Interviewer: A phenylalanine in a loop near the target's C terminus marks this site. The target is MoaD, the small subunit of molybdopterin synthase from Gordonia, and the design is a 93-residue minibinder.

Target sequence: MADESTATPRPIPINVRYFAAIADATGCRTETLDVASATVGGLRTAIGDRHGSRAGDLAQLCSVLSGDEMLRDADAAVGGEVDLLPPFAGG

Starting binder: SYKLKKYAEIIFNELKKKGVTSVKDFVREFIISVVEKGFGSVLNKKEFKELMYLVAEKFAKSKEPFKGLLKEISEKKVEKYADDLFPGEEENQ

Computed backbone of the complex, before any changes:
């Protein structure tokens, strides 16, 4: 598999803030995650890898706020600081 | 409505205490405040959008460095915030 990004580039540190249910699931409000890809998908995968499948499952439901950009697509690029926001009631 | 004006005052005061200094910080901290206060569970998509503009208006009126804030908030982005945070609501206009 010649498509492994982690085999060549350095891990990318992303400062993450967690809110509501995902803060409970991860057990922290903020941390730095080293991700293989600076994308929504890379972030969600790293959360699950560090905090377990419950946190990872919740991360799949979260929107990722990067600056003033709200991102949900796994391929969407994220900046160095993000907020994970579960959907509101009714969702 | 009185509900939204009440929430707007609460959020406005919190963001002032945090020292919000830019449009991007305003957007980020507004959304976070709605989440942390639990207001998202008692708002619908339309009310969420209205609330953001009510708070932005308070900043514009307070003679802070945010006088241009209302002009700099992207309507397209506000729609996306609302759509993504209220995924079960369909506002068929």
């Amino acid at each position: 598999m010649a498509d492994e990004s982690t085999a060549t580039p350095r891990p990318i540190p992303i400062n993450v803030r967690y809110f509501a249910a995902i803060a409970d699931a991860t057990g922290c409000r903020t941390e730095t995650l080293d991700v293989a890809s600076a994308t929504v998908g890379g972030l969600r995968t790293a959360i699950g890898d560090r905090h377990g499948s419950r946190a990872g499952d919740l991360a799949q439901l979260c929107s990722v706020l990067s600056g003033d950009e709200m991102l949900r697509d796994a391929d969407a690029a994220v900046g160095g600081e993000v907020d994970l926001l579960p959907p509101f009631a009714g969702g | 409505s009185y509900k939204l004006k009440k929430y707007a005052e609460i959020i406005f005061n919190e963001l002032k205490k945090k020292g919000v200094t830019s449009v991007k910080d305003f957007v980020r901290e507004f959304i976070i405040s709605v989440v942390e206060k639990g207001f998202g569970s008692v708002l619908n998509k339309k009310e969420f959008k209205e609330l953001m503009y009510l708070v932005a208006e308070k900043f514009a009126k307070s003679k802070e460095p945010f006088k241009g804030l209302l002009k700099e908030i992207s309507e397209k982005k506000v729609e996306k915030y609302a759509d993504d945070l209220f995924p079960g609501e369909e506002e068929n206009q």

How do they meet?

Designer: All the structures and binding effects here are computed predictions, not measurements. That phenylalanine, target Phe88, lies against binder Val34, Val35, Leu85 and Phe86. The binder's helix 2 crosses the target's strands at Phe19 and Leu65, beside the charged Arg17, Glu81 and Asp83. Helix 5 meets target Asp68, Glu69, Met70 and Arg72.

Interviewer: Is the binder edit F48Q an upgrade over the starting design?

Designer: No, it's a large predicted downgrade. Binder Phe48, in helix 3, only grazes target Phe88, yet with glutamine the complex can't be placed reliably. The ring may matter more for supporting the binder's own fold.

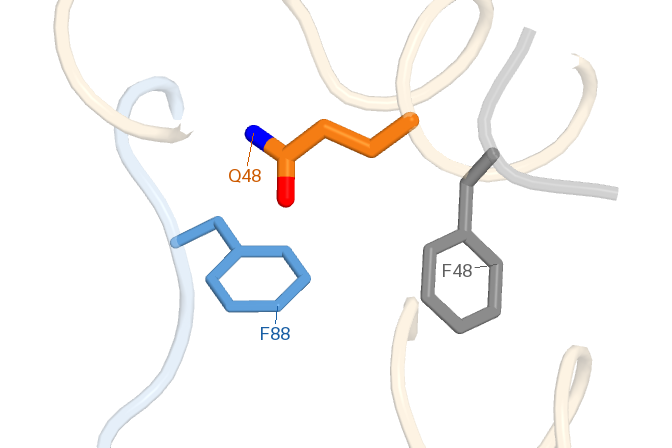
F48Q laid onto the earlier design's pose near target Phe88, with the old side chain gray, the new one orange and the target blue. Only one of the repeated predictions is pictured each time, with dashes for its possible hydrogen bonds; a bond that most other predictions lack is treated as absent in the text.

Interviewer: Does I31L make the binder stickier?

Designer: No, it's predicted to be about equally sticky. Either side chain reaches from helix 2 to target Leu65, so this hydrophobic contact seems to tolerate different branching. The starting design remains the current lead.

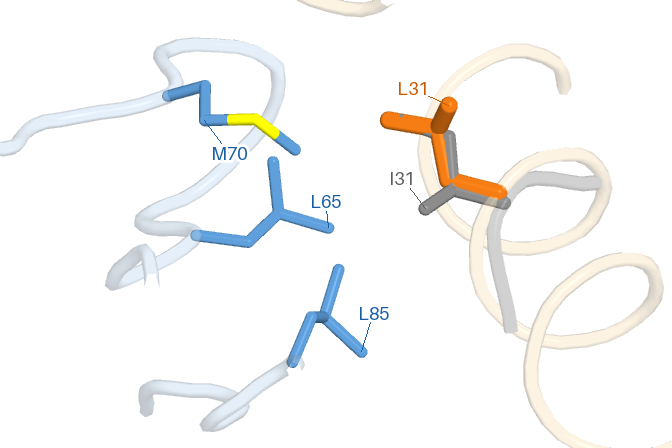
I31L with target Leu65, Met70 and Leu85.

Interviewer: Is I32F+S41M an improvement over the current lead?

Designer: No, predicted binding is on par, so neither edit is kept. In helix 2, binder Ile32 rests on target Phe19 and Asp83, whereas phenylalanine meets Phe19 and Arg17. Binder Ser41, in a loop, has no lasting contact, and methionine just brushes target Ala89. Binder Ile31 also moves from target Leu65 to target Leu85, and binder Glu36 gains a salt bridge to target Arg29.

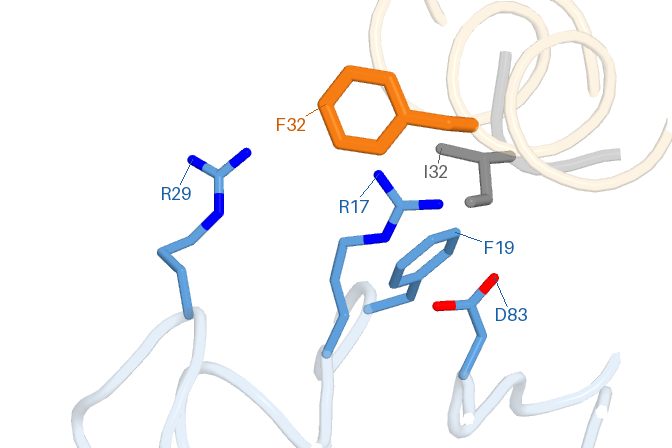
I32F with target Arg17, Phe19, Arg29 and Asp83.

Interviewer: Does R28Y+S41D bring about stronger binding?

Designer: No, modelled binding weakens. Binder Arg28, in helix 2, forms salt bridges with target Glu81 and Asp83, despite sitting near the positive Arg17. Tyrosine keeps its contact with target Leu65 and hydrogen-bonds to Arg17 and Asp83, which may be a poor trade for charge pairing. But binder Asp41 also arrives, skimming target Phe88 and Ala89, so the cause isn't isolated.

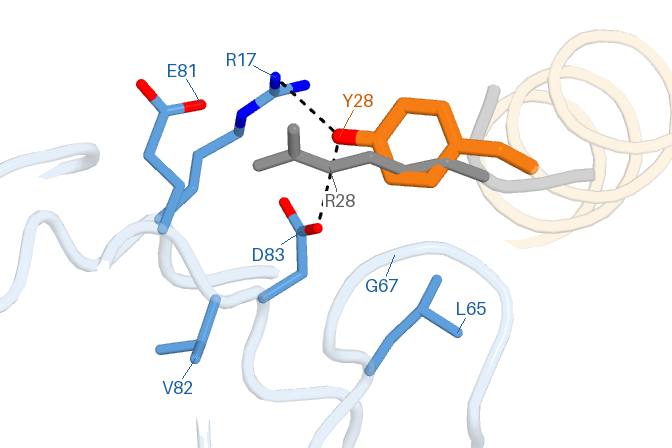
R28Y with target Arg17, Leu65, Glu81 and Asp83.

Interviewer: How does binding shift, if at all, with K24R+R28M?

Designer: It's predicted to shift sharply downward. At binder position 24, in helix 2, arginine lies against target Asp68 just as lysine does. Binder Met28 touches target Leu65 and Asp68 but can't form salt bridges, which is the likelier cost. Binder Val27 and Tyr81 also lose their packing against target Asp68.

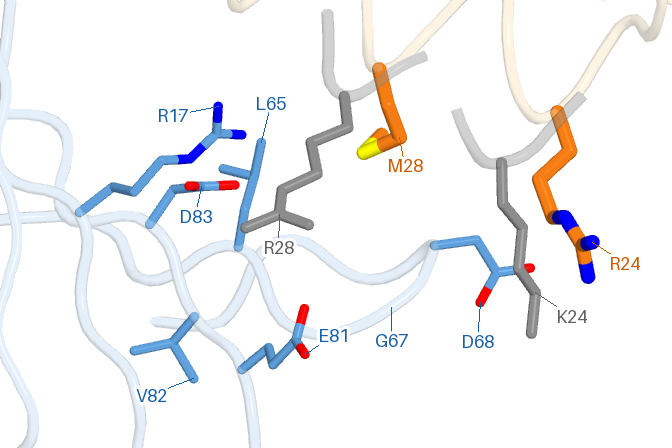
K24R+R28M with target Arg17, Leu65, Asp68, Glu81 and Asp83.

Interviewer: Would R28F+F48Y leave it binding any differently?

Designer: Yes, far more weakly in the prediction, with no dependable bound arrangement. Phenylalanine removes the charge that pairs with target Glu81 and Asp83, while tyrosine adds a hydroxyl at binder position 48. Either or both could be responsible.

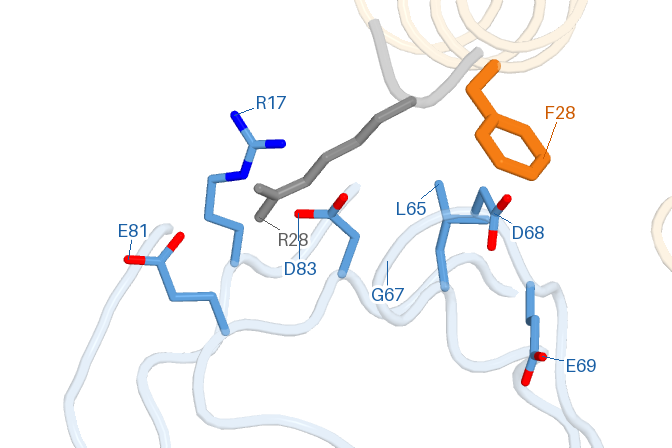
R28F with target Arg17, Leu65, Glu81 and Asp83.

Interviewer: Is K24E an upgrade over the current lead?

Designer: No, it's a predicted sideways move and isn't kept. Binder Lys24 touches target Asp68, and glutamate touches neighbouring Gly67 instead. Since reversing the charge changes so little, this position probably contributes little electrostatically.

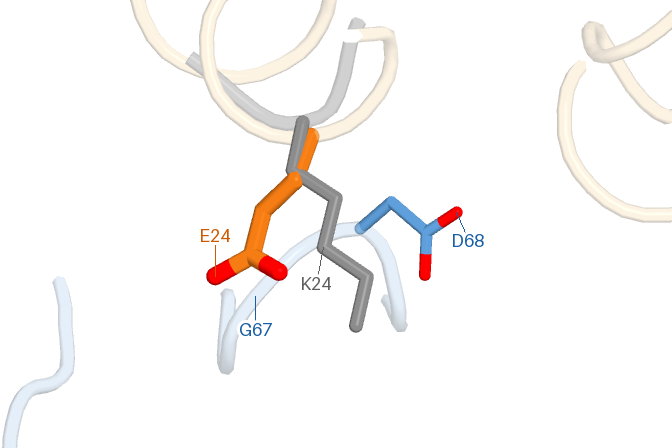
K24E with target Gly67 and Asp68.

Interviewer: Does V27L+Y81P make the binder stickier?

Designer: No, it's expected to be less sticky. At binder position 27, in helix 2, leucine keeps valine's contact with target Asp68. Binder Tyr81, in helix 5, lies against target Asp68 and Met70 and hydrogen-bonds to the Asp68 backbone, while proline retains only Met70. Proline also tends to disrupt helices, making it the stronger suspect.

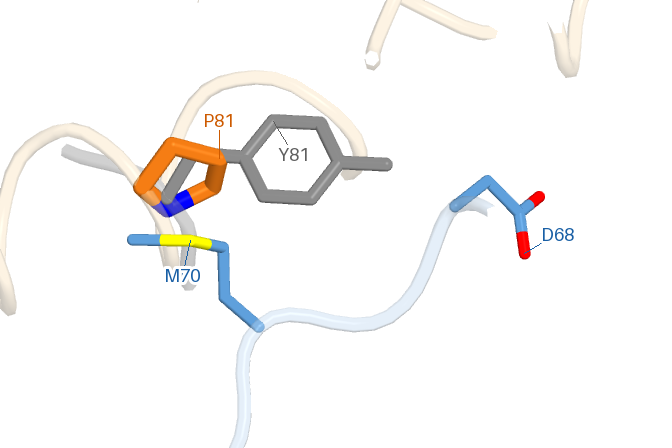
Y81P with target Asp68 and Met70.

Interviewer: Is the I32L+V35L design an improvement?

Designer: No, it's a step backward in computed binding. Binder Leu32 keeps target Phe19 but loses Asp83, and binder Leu35 meets target Phe19 and Phe88 as valine does. Both edits stay hydrophobic, so side-chain shape may be the issue along this part of helix 2.

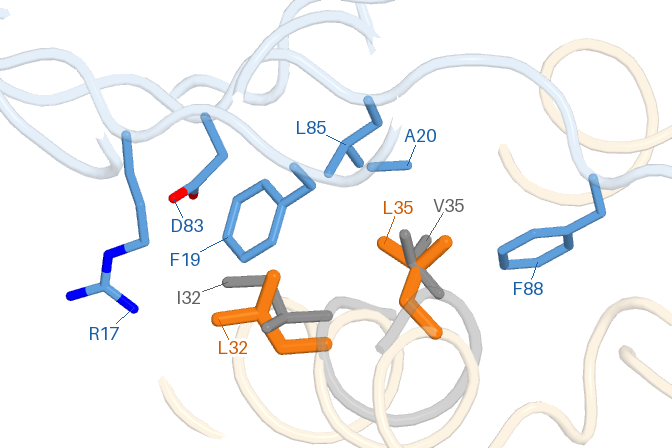
I32L+V35L with target Phe19, Asp83, Leu85 and Phe88.

Interviewer: Does K77W+L85F bring about stronger binding?

Designer: No, predicted binding weakens greatly, and the binder has no trustworthy placement. In helix 5 of the current lead, Lys77 forms salt bridges with target Asp68 and Glu69. Binder Leu85 nestles against target Met70 and Phe88, sharing a backbone hydrogen bond with the latter. The two rings remove a charge and add bulk, and either could upset that fit.

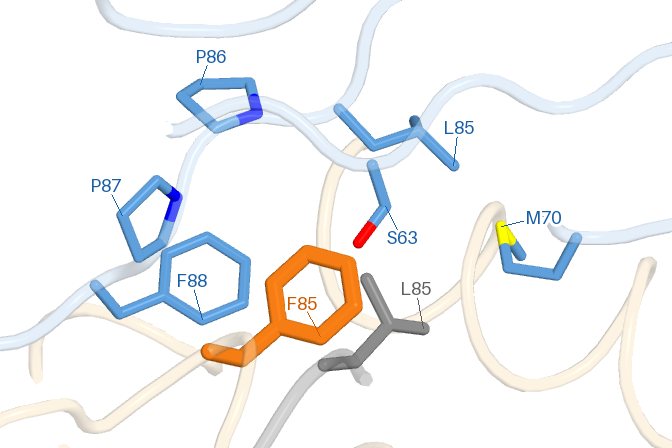
L85F with target Ser63, Met70, Pro87 and Phe88.

Interviewer: Can you tell me how binding shifts, if at all, with R28Y+I31K?

Designer: It shifts far downward in the prediction, leaving the new contacts uncertain. Binder Arg28's salt bridges are no longer possible, and a charge replaces binder Ile31 beside target Leu65. Burying lysine against a hydrophobic residue is usually costly, which may add to the loss.

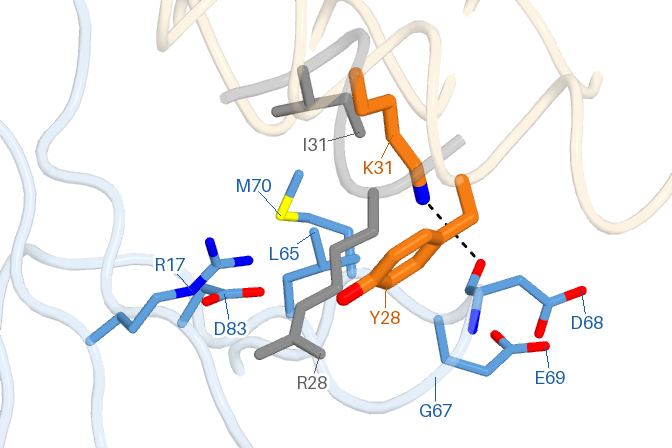
R28Y+I31K with target Arg17, Leu65, Met70 and Asp83.

Interviewer: Would L85Y+F86Q bind any differently from the current lead?

Designer: Yes, it's predicted to bind much more weakly, and no convincing complex emerges. Binder Leu85 and the loop residue Phe86 both sit against target Phe88 in the current lead. That ring probably prefers nonpolar neighbours to the added hydroxyl and amide.

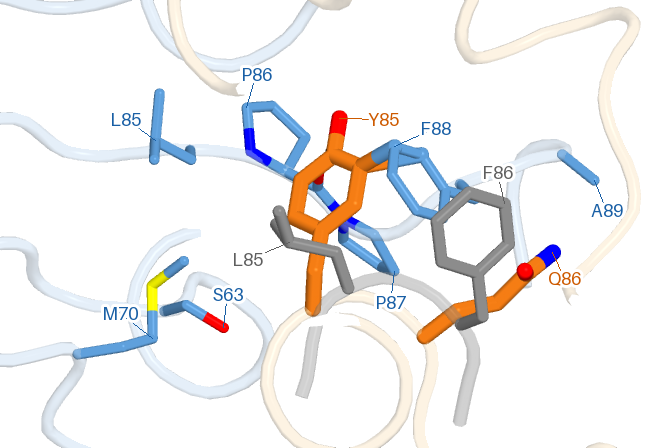
L85Y+F86Q with target Met70, Pro87, Phe88 and Ala89.

Interviewer: Is V27E+L85E an upgrade?

Designer: No, it's a steep predicted downgrade, with the binder's position unresolved. One glutamate replaces a valine beside the negative target Asp68, and the other replaces a leucine against target Met70 and Phe88. Repulsion and charge burial are both plausible penalties.

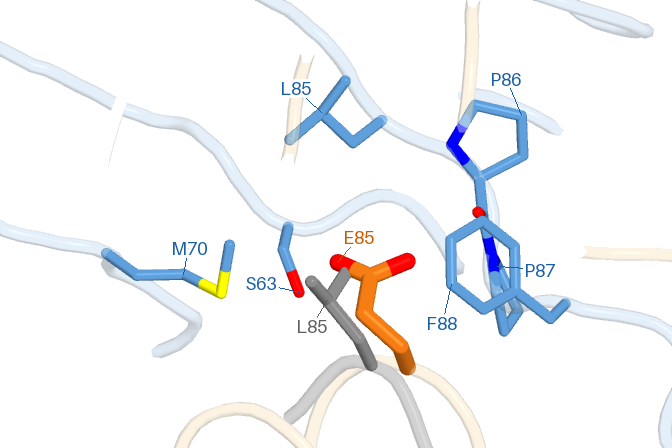
L85E with target Ser63, Met70, Pro87 and Phe88.

Interviewer: Does S41D+D84L make the binder stickier?

Designer: No, it's modelled as far less sticky. Unlike serine, binder Asp41 lightly touches the target's tail from Phe88 to Gly91. Binder Leu84, in helix 5, meets target Met70 and Arg72 just as aspartate does. Those contacts don't explain the drop.

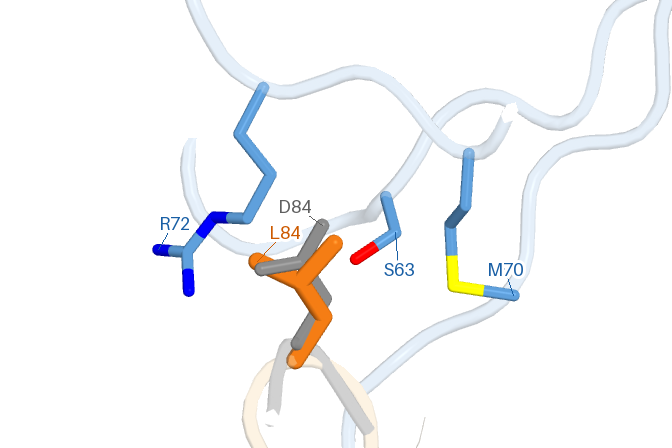
D84L with target Ser63, Met70 and Arg72.

Interviewer: Is D84L alone an improvement over the current lead?

Designer: No, it's a large predicted step backward, so this edit is damaging without S41D. Leucine still meets target Met70 and Arg72, but binder Val27 and Ile31 lose their respective contacts with target Asp68 and Leu65. I infer that aspartate's negative charge suits target Arg72 and helps seat the binder, even without a salt bridge in the current lead.

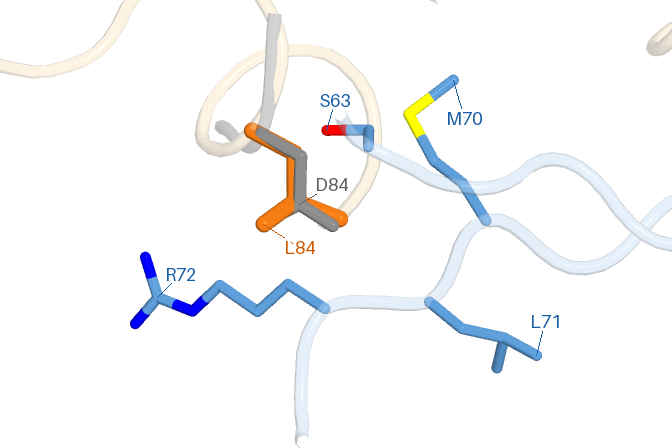
D84L with target Ser63, Met70, Leu71 and Arg72.

Interviewer: Does R28E+K80N bring about stronger binding?

Designer: No, computed binding weakens. Binder Glu28 pairs with target Arg17, but gives up arginine's salt bridges and sits near the like-charged Asp83. In helix 5, binder Asn80 only grazes target Met70, where lysine rests against it. A new salt bridge from binder Asp84 to target Arg72 apparently doesn't compensate.

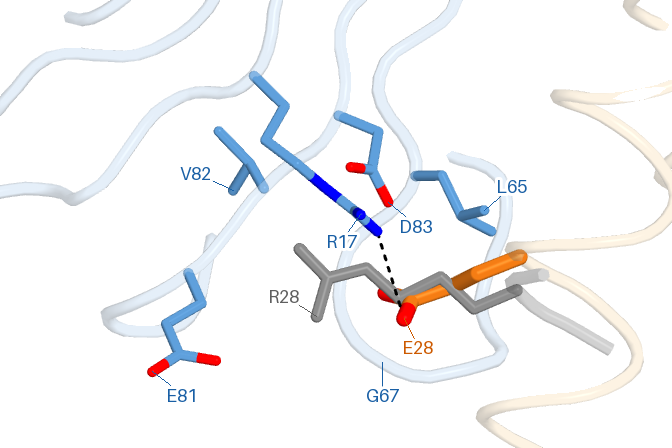
R28E with target Arg17, Leu65, Glu81 and Asp83.

Interviewer: Would I32T leave it binding any differently?

Designer: Yes, it's predicted to bind more strongly, and this design becomes the current lead. Threonine touches target Phe19 and Asp83 just as isoleucine does, so the partners alone don't explain the gain. It keeps isoleucine's branching near the backbone while being smaller and more polar, which may suit a spot between a ring and a carboxylate.

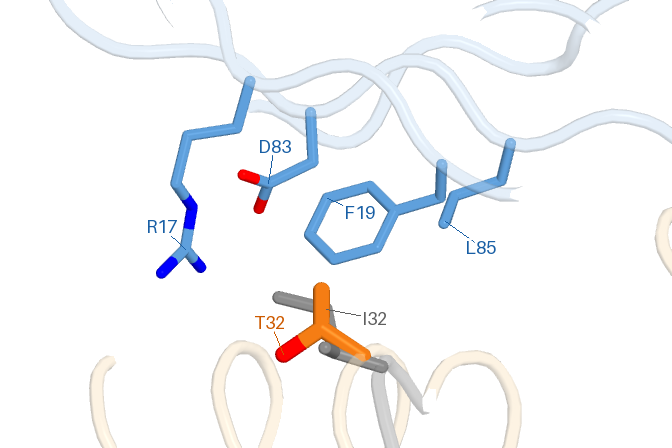
I32T with target Arg17, Phe19, Asp83 and Leu85.

Interviewer: Is S41Y+K63F, added to I32T, an upgrade?

Designer: Yes, it's a predicted upgrade, and both edits are kept. Binder Tyr41 brushes target Phe88, where serine has no stable contact. Binder position 63, also in a loop, makes no consistent target contact before or after. So small a change at the interface hardly explains the gain, and neither edit can take the credit alone.

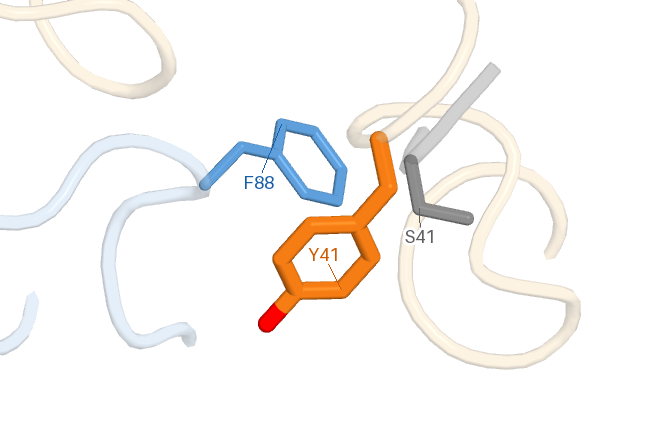
S41Y with target Phe88.

Interviewer: Which design is best overall?

Designer: The one carrying I32T+S41Y+K63F, which is predicted to bind far better than the start and has a confidently modelled interface.

Its sequence: SYKLKKYAEIIFNELKKKGVTSVKDFVREFITSVVEKGFGYVLNKKEFKELMYLVAEKFAKSFEPFKGLLKEISEKKVEKYADDLFPGEEENQ

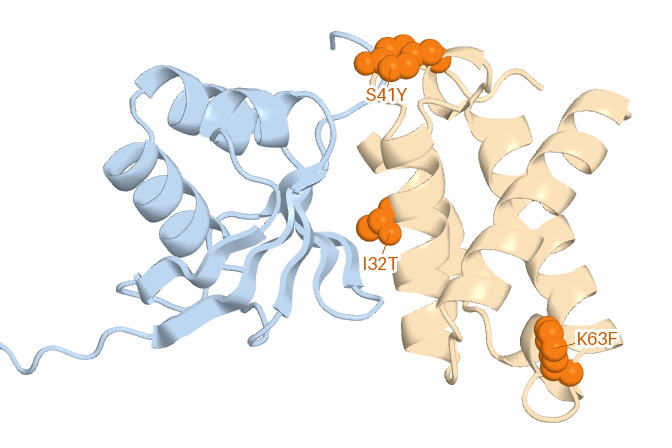
The whole final complex, with the target pale blue, the binder pale orange and the I32T+S41Y+K63F side chains as orange spheres.

Interviewer: What does this target want from a binder?

Designer: The predictions favor nonpolar packing bordered by matched charges. In the best design, binder Val34, Val35, Leu85 and Phe86 gather around target Phe88, and binder Ile31 covers target Leu65 and Met70. Leucine also seems acceptable at binder position 31, while position 32 does best with the small, polar threonine against target Phe19 and Asp83.

Around that packing, they favor binder Arg28 facing target Glu81 and Asp83, binder Asp84 beside target Arg72, and binder Tyr81 bonding to the target's Asp68 backbone. The best design also keeps salt bridges from binder Glu29 to target Arg17 and from binder Lys77 to target Asp68 and Glu69. At or beyond the interface's edge, the predictions favor keeping binder Phe48 and adding Tyr41 and Phe63 together.

The clearest things to avoid in the binder are glutamine at 48 and leucine at 84, each costly by itself. With less certainty, because these edits come in pairs, the predictions also disfavor replacing Arg28, putting proline at 81, using leucine at both 32 and 35, introducing charge at 27, 31 or 85, and placing a bulky ring at 85.